# Side-chain preferences of a nanobody against a DUF1840 protein

The target is a DUF1840 domain-containing protein from Burkholderiales, with the sequence: MLYRFKSQASADVVMLEPSARHLLEIIGKRPGAPGVITVDQMPAAISALEAAVASEAKMANHGNHDAHAVEDHDARAEQEHVSLHQRVTPLLHMLKESHGEGKDIVWGT

The starting binder is a nanobody (VHH) of 115 residues: QLQLVESGGGLVQAGGSMRLSCAASRNIENFNVGWHRQAPGKQRELVAKIIIEYTSYADSVKGRFTISRDNTKNTVYLQMNSLKVEDTAVYYCAAYDFAEKRTYWGQGTQVTVSS

Predicted structure:
Amino acid sequence: MLYRFKSQASADVVMLEPSARHLLEIIGKRPGAPGVITVDQMPAAISALEAAVASEAKMANHGNHDAHAVEDHDARAEQEHVSLHQRVTPLLHMLKESHGEGKDIVWGT
Amino acid sequence: QLQLVESGGGLVQAGGSMRLSCAASRNIENFNVGWHRQAPGKQRELVAKIIIEYTSYADSVKGRFTISRDNTKNTVYLQMNSLKVEDTAVYYCAAYDFAEKRTYWGQGTQVTVSS
């Protein structure tokens, strides 16, 4: 199942339901129903996503020390950071554009 | 195609109250619905909007105006209390359809506040 995030300020952001639910939980929004991120809520949503990316990179560094003794710790941390960073980037861009234009974001239809 | 019809405007004394209605020809529950106003010689401005359960208001009307909707009647309301002469304007209903990426406008209703 796909989630489609919509805003007057930008193109739609489409992602698989598990990714959408995860990002909405990070922001503090309930998934699976019609929902909205209002302009006033966008600074907090942006901060929450950015903090989650930073936290995921930190946890990836902690979890790498025991995999294959010679594995490049920096390369694995970058891979984990880029993976979450890649997943959040489209929605984060939509949030920043929508906040700048004063337009709400909706999903669930 | 969506039609929006405003009603409820007219003449009212300062300090009075008035309720505007915006009747839609079909369900607008998930639309971004707003009341805008345009006074003579001024730009049209957003006064209030409602999207799902969230409302917002221009600073000039906070505490005096309330937007609400009745989805069983496909109608959005603007309750205007403590009216001032500067609230005199043509009031327009607008509904943005996120699926079509299109804004629909009503014809407007005149509100005149006399001192």

The site centres on target strand residues K6, G35, V36 and V106, bordered by loop residues that include Q8, D12, K29, P34, T38, D104 and T109. Of the nanobody's binding loops, CDR2 covers the nonpolar patch formed by target P34, G35, V36 and V106. CDR3 lies along target K6, Q8 and D12, and CDR1 reaches target T109. Numbering runs sequentially along each chain and follows no antibody scheme.

Structures and effects alike are computed rather than measured, by predicting each complex and scoring its interface. Each step applies one or two substitutions to the reference, meaning the best design so far, and is judged against it. Residues belong to the binder unless identified as the target's.

## The CDR2 and CDR3 contacts

Step 1 combines Y54→I with T103→Q. In the starting design, Y54 rests against target V36 and T38 and forms a hydrogen bond to target K29, while T103 only grazes target Q8. The variant scores below the reference and is set aside. It cannot be placed reliably on the target, so its contacts are unknown. The loss of the tyrosine's ring and hydroxyl is the likelier cause, although the two substitutions are not tested separately.

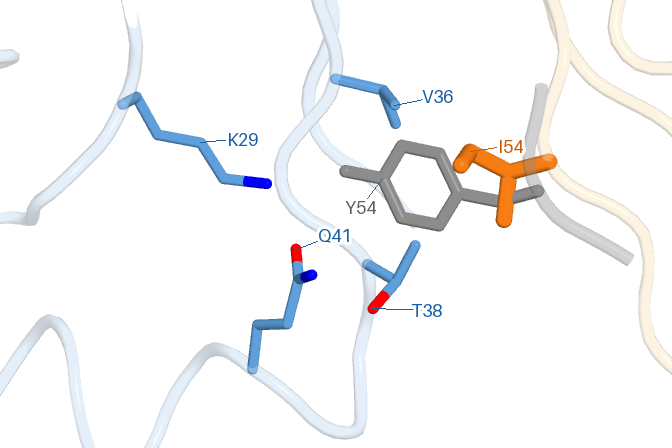
Y54→I beside target K29, V36, T38 and Q41, with the old side chain in gray, the new one in orange and the target's residues in blue. The close-ups each come from a single predicted structure, whose polar contacts are dashed; the discussion ignores those that don't recur across predictions.

Step 2 makes the single substitution F98→Y in CDR3, where the phenylalanine lies against target K6 and V106. The change is predicted to be helpful, and the variant becomes the reference. Y98 keeps the same partners and shows no new hydrogen bond, so the contacts do not explain the gain. A ring with a polar tip may simply be better suited to the border between a valine and charged surface.

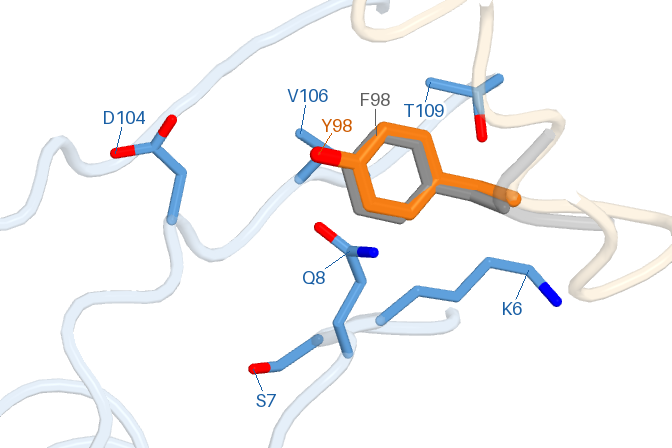
F98→Y among target K6, S7, Q8, D104, V106 and T109.

In step 3, K49→N accompanies A99→V. K49 forms a salt bridge with target D104, and A99 makes marginal contact with target K6. Together the substitutions are predicted to be harmful, and neither is kept. N49 hardly reaches the target aspartate, and V99 engages the target lysine no more than alanine does. The shorter, neutral asparagine probably gives up a useful charge pair for which the valine offers no compensation.

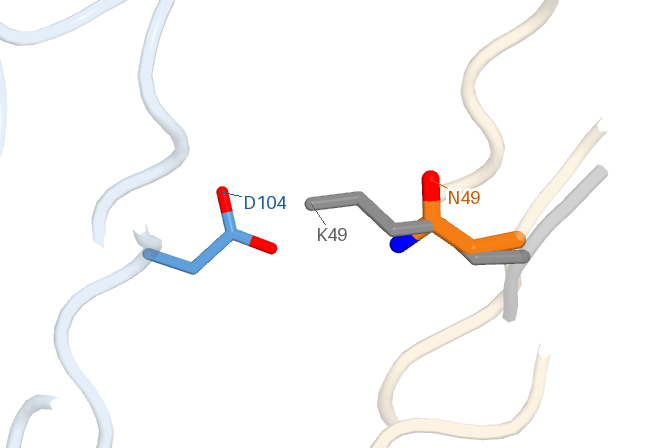
K49→N opposite target D104.

Step 4 introduces I52→N in CDR2, replacing an isoleucine that covers target P34 and G35. This design scores far below the reference and has no dependable binding geometry. Proline and glycine offer no side-chain partner for hydrogen bonding, so an amide buried against them would presumably shed its water and gain little in return.

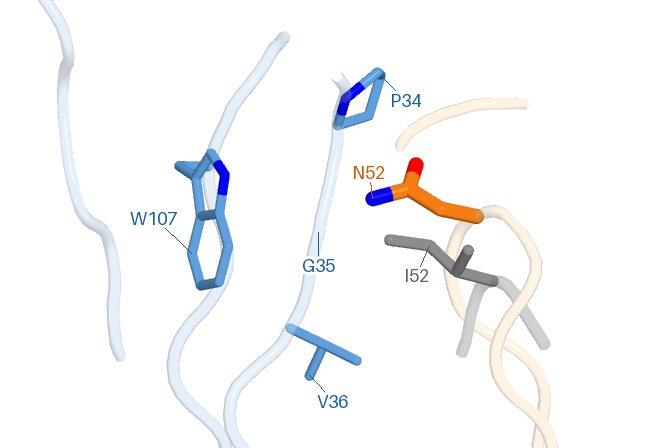
I52→N near target P34, G35, V36 and W107.

Step 5 enlarges two CDR2 residues through I52→Y and Y54→W. The isoleucine sits on target P34 and G35, and the tyrosine meets target K29, V36 and T38. The pair is predicted to be very harmful, leaving the reference unchanged. The resulting complex is too uncertain to inspect. Crowding by two larger side chains so close together is plausible, but either could be responsible alone.

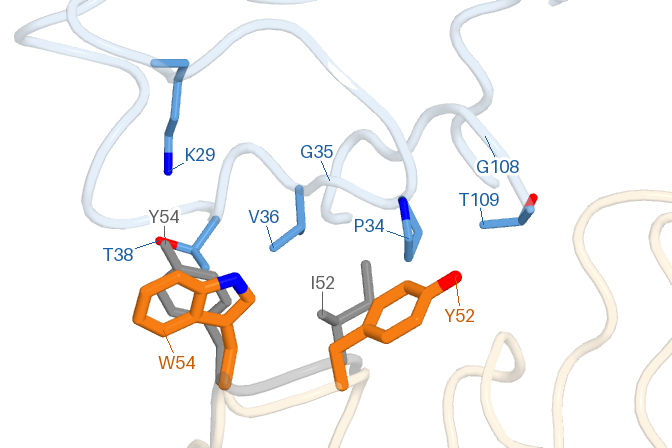
I52→Y and Y54→W laid onto the reference pose, with target K29, P34, G35, V36 and T38.

## CDR1 and the nonpolar patch

Step 6 pairs N30→Y in CDR1 with I52→F in CDR2. Beforehand, N30 touches only target T109, and I52 contacts target P34 and G35. The variant scores above the reference and replaces it, carrying Y98 forward as well.

Y30 now spans target P34 and T109, while F52 keeps the isoleucine's partners and extends to target V36 and V106. Elsewhere, N32 gains a hydrogen bond to target D104, and Y54 loses its bond to target K29. Aromatic faces stack well on proline rings, and fuller coverage of the nonpolar patch is a reasonable explanation, though the credit cannot be divided between the two substitutions.

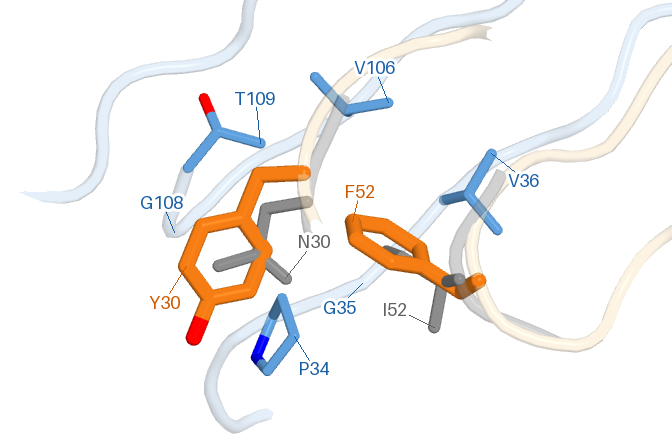
N30→Y and I52→F around target P34, G35, V36, V106 and T109.

Step 7 applies Y30→N and N32→L, both in CDR1. Y30 leans on target P34 and T109, and N32 supplies the hydrogen bond to target D104. The result scores far below the reference, with no trustworthy placement of the nanobody. A leucine side chain cannot bond to the aspartate, and asparagine at position 30 does not cover the proline in the starting design, so the loop may be losing both attachments at once.

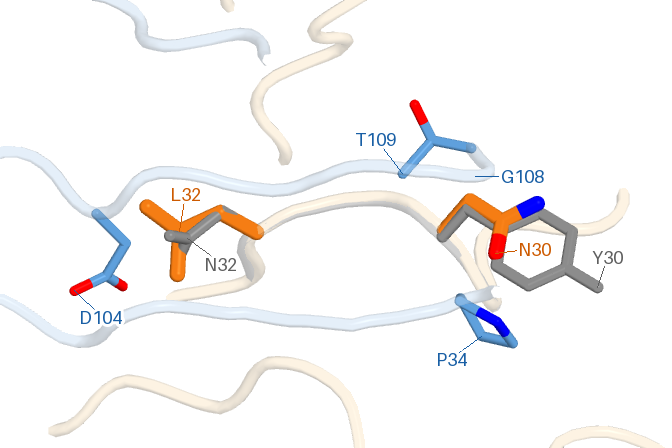
Y30→N and N32→L overlaid on the reference pose, near target P34, D104, G108 and T109.

In step 8, I51→W alters a residue seated against target V36 and V106. The prediction is that this is strongly harmful, and the isoleucine stays. No reliable contacts can be assigned to the tryptophan. The two target valines probably leave room for a compact aliphatic group but not for a rigid indole, which would hold the neighbouring CDR2 residues off the surface.

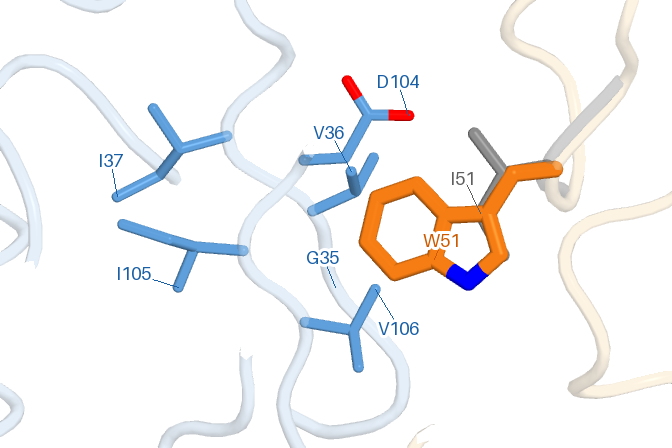
I51→W superimposed on the reference pose, among target G35, V36, D104 and V106.

Step 9 combines I51→Q and F52→D. Between them, the original residues cover target P34, G35, V36 and V106. The design scores far below the reference, and its orientation on the target is unresolved. An amide and a carboxylate are both costly to bury against nonpolar groups, an interpretation consistent with the result for asparagine at position 52.

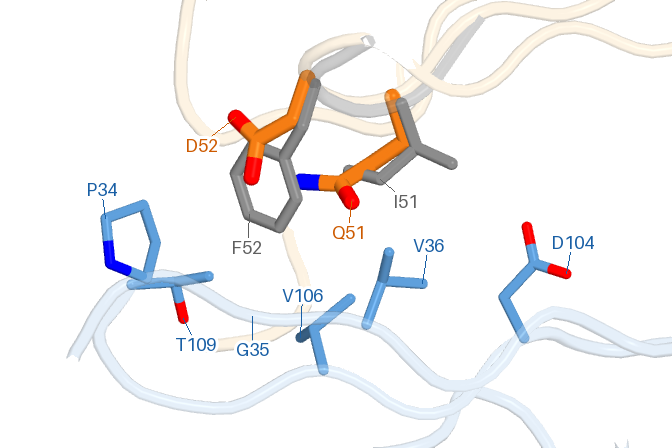
I51→Q and F52→D laid onto the reference pose, with target P34, G35, V36 and V106.

## CDR3 and the rim of the site

Step 10 makes Y98→D, exchanging the ring that lies on target K6 and V106 for a short acid. This is predicted to be very harmful, and no well-defined complex emerges. Although a target lysine is nearby, any attraction to it apparently fails to replace the broad surface that the ring presents to the valine and to the lysine's hydrocarbon stem.

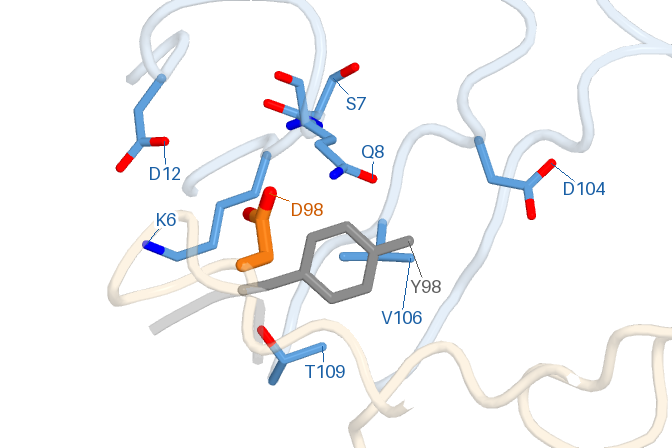
Y98→D overlaid on the reference pose, near target K6, Q8, D12, D104 and V106.

Step 11 replaces two tyrosines with small branched residues, Y30→V and Y96→T. Y30 contacts target P34 and T109, and Y96 lies against target Q8. The variant scores below the reference and is not retained. V30 loses the proline and only brushes target T109, whereas T96 still meets target Q8. K101 also gains hydrogen bonds to the backbone of target S7 and S10. The contacts point to lost packing at position 30 as the main cost, but a contribution from position 96 cannot be excluded.

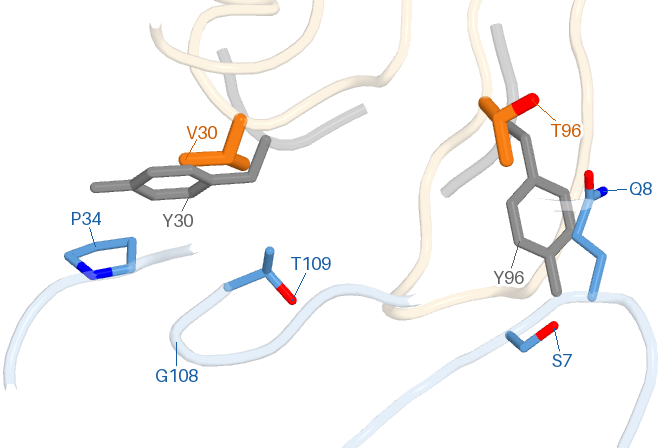
Y30→V and Y96→T with target S7, Q8, P34, G108 and T109.

With step 12, Y98→R puts a long basic side chain where the tyrosine meets target K6 and V106. The score falls far below that of the reference, and the binding mode becomes uncertain. Repulsion from the target lysine may contribute. Since aspartate also fares badly here, however, the simpler inference is that the position favors an uncharged ring over a charge of either sign.

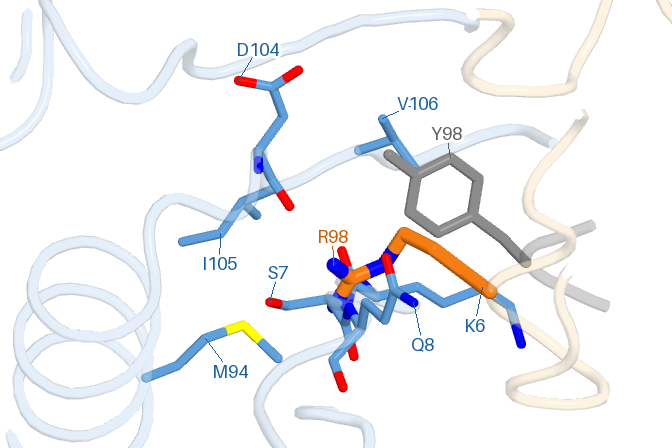
Y98→R superimposed on the reference pose, beside target K6, S7, Q8, D104 and V106.

Step 13 introduces two aspartates, F31→D and A99→D. F31 in CDR1 has no consistent contact with the target, and A99 just reaches target K6. The combination is predicted to be helpful, and both substitutions pass into the new reference.

D99 forms a salt bridge with target K6, D31 remains without a steady partner, and Y54 gains a hydrogen bond to Q41 in a target helix. The charge pair is the most visible explanation: here an acid reaches the lysine while the ring at position 98 stays in place. An indirect effect of D31 remains possible, because neither substitution is tested alone.

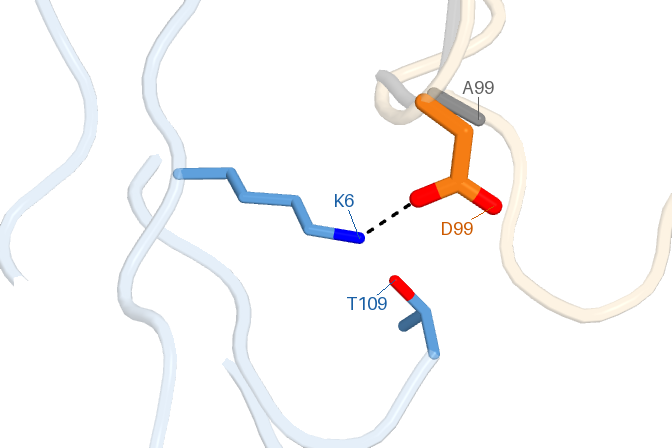
A99→D beside target K6 and T109.

## The aromatic contacts across the three loops

Step 14 consists of Y54→W and Y98→W. In the reference, Y54 lies on target V36, T38 and Q41, bonding to the last, and Y98 covers target K6 and V106. The double tryptophan variant scores far below the reference.

W54 retains target V36 and T38 but loses Q41, while W98 adds target S7, Q8 and T109 to its partners. N32 switches its hydrogen bond from target D104 to target Q8, I51 loses target V36, and F52 picks up target V106. These shifts suggest that the larger rings disturb how the nanobody sits, so wider contact at one residue need not make a better interface.

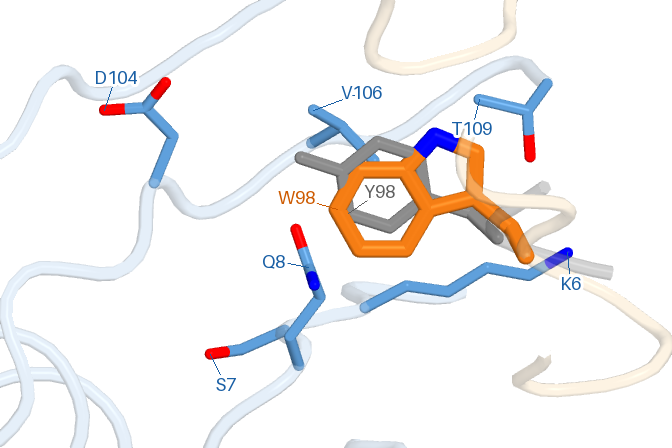
Y98→W among target K6, S7, Q8, D104, V106 and T109.

Step 15 joins F52→P to D99→E. At this stage F52 rests on target P34, G35, V36 and T109, and D99 pairs with target K6. The predicted effect is severely harmful, and the nanobody has no settled position. Glutamate preserves the charge, whereas proline removes the aromatic ring and constrains the CDR2 backbone. That makes proline the stronger suspect, although this step does not isolate it.

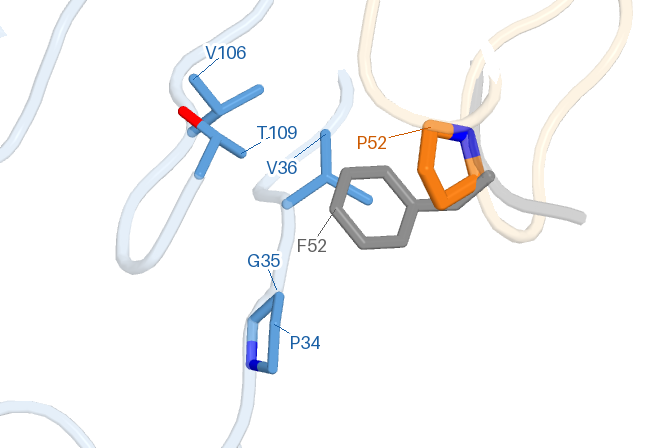
F52→P laid onto the reference pose, with target P34, G35, V36, V106 and T109.

In step 16, Y96→Q and Y98→Q replace the CDR3 rings that meet target Q8 and target K6 and V106, respectively. The variant scores far below the reference and yields no interpretable contacts. Glutamine can still form hydrogen bonds but lacks a broad, rigid face, which suggests that packing is what one or both tyrosines mainly provide.

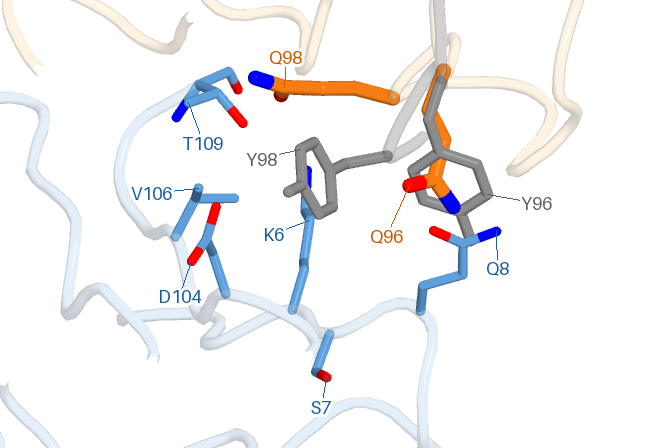
Y96→Q and Y98→Q overlaid on the reference pose, near target K6, S7, Q8 and V106.

Step 17 makes Y54→G and Y96→K. The first tyrosine covers target V36, T38 and Q41, and the second adjoins target Q8. These substitutions are predicted to be highly harmful, and the arrangement of the complex is left in doubt. Glycine removes all side-chain packing and may loosen CDR2, while lysine brings a positive charge toward the region of target K6. Either could account for the decline.

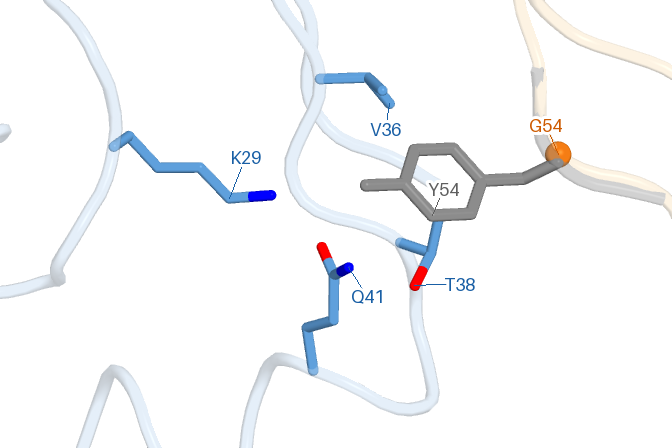
Y54→G superimposed on the reference pose, beside target K29, V36, T38 and Q41.

Step 18 tests Y30→D alone, at the CDR1 position that spans target P34 and T109. Compared with the reference, it scores far below. D30 keeps target T109 but no longer covers the proline, and Y54 loses its hydrogen bond to target Q41. Asparagine and valine also miss the proline, supporting the inference that the tyrosine's reach matters. Placing a charge next to D31 may add a further penalty.

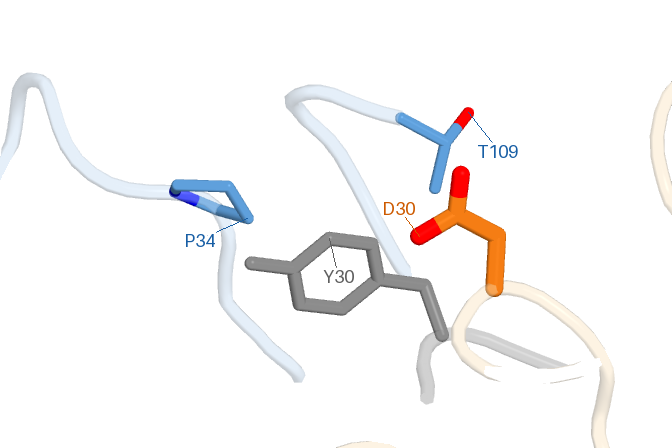
Y30→D beside target P34 and T109.

Step 19 couples Y30→D with I51→V, changing the ring on target P34 and T109 and the isoleucine on target V36 and V106. The pair is predicted to be very harmful, so the reference stands. No credible binding geometry is obtained. Valine might fill the space against the target valines less completely, but D30 already causes a large drop on its own, so little can be concluded about V51.

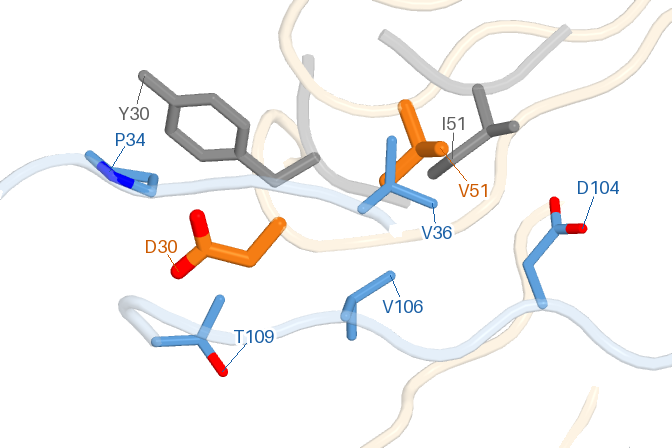
Y30→D and I51→V with target P34, V36, D104, V106 and T109.

## The interface as a whole

The best design overall is the variant from step 13: QLQLVESGGGLVQAGGSMRLSCAASRNIEYDNVGWHRQAPGKQRELVAKIIFEYTSYADSVKGRFTISRDNTKNTVYLQMNSLKVEDTAVYYCAAYDYDEKRTYWGQGTQVTVSS

It carries N30→Y, F31→D, I52→F, F98→Y and A99→D. It scores far above the starting design, and its interface is predicted with confidence, although whether it really binds is unknown.

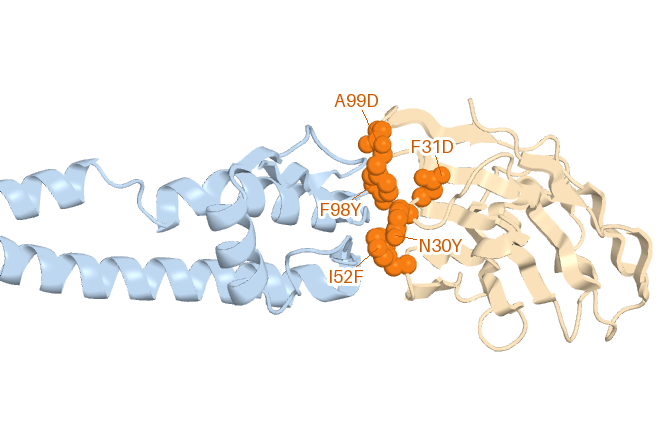
The whole final complex, with the target in pale blue, the binder in pale orange and the side chains that differ from the start as orange spheres.

The predictions favor a binder that covers the target's nonpolar patch with closely fitted side chains. I51 sits on target V36 and V106, F52 spreads over target P34, G35, V36 and T109, and Y30 reaches both target P34 and T109. Further tyrosines flank this centre, with Y54 on target V36, T38 and Q41, Y96 on target Q8, and Y98 on target K6 and V106. Single substitutions support the importance of positions 30, 51, 52 and 98, whereas the evidence for positions 54 and 96 comes only from paired changes.

Around the centre, the favored design complements the target's charges. K49 and N32 engage target D104, D99 pairs with target K6, and K101, which is never varied, pairs with target D12.

The predictions argue against small polar or charged replacements at positions 30, 52 and 98, even where an opposite charge lies nearby, and against giving up the partners of target D104. They also discourage excess bulk, since every variant with tryptophan at position 51, 54 or 98 scores far below its reference. The preferred arrangement is a compact aliphatic residue at position 51, single aromatic rings around it, and complementary charges at the rim.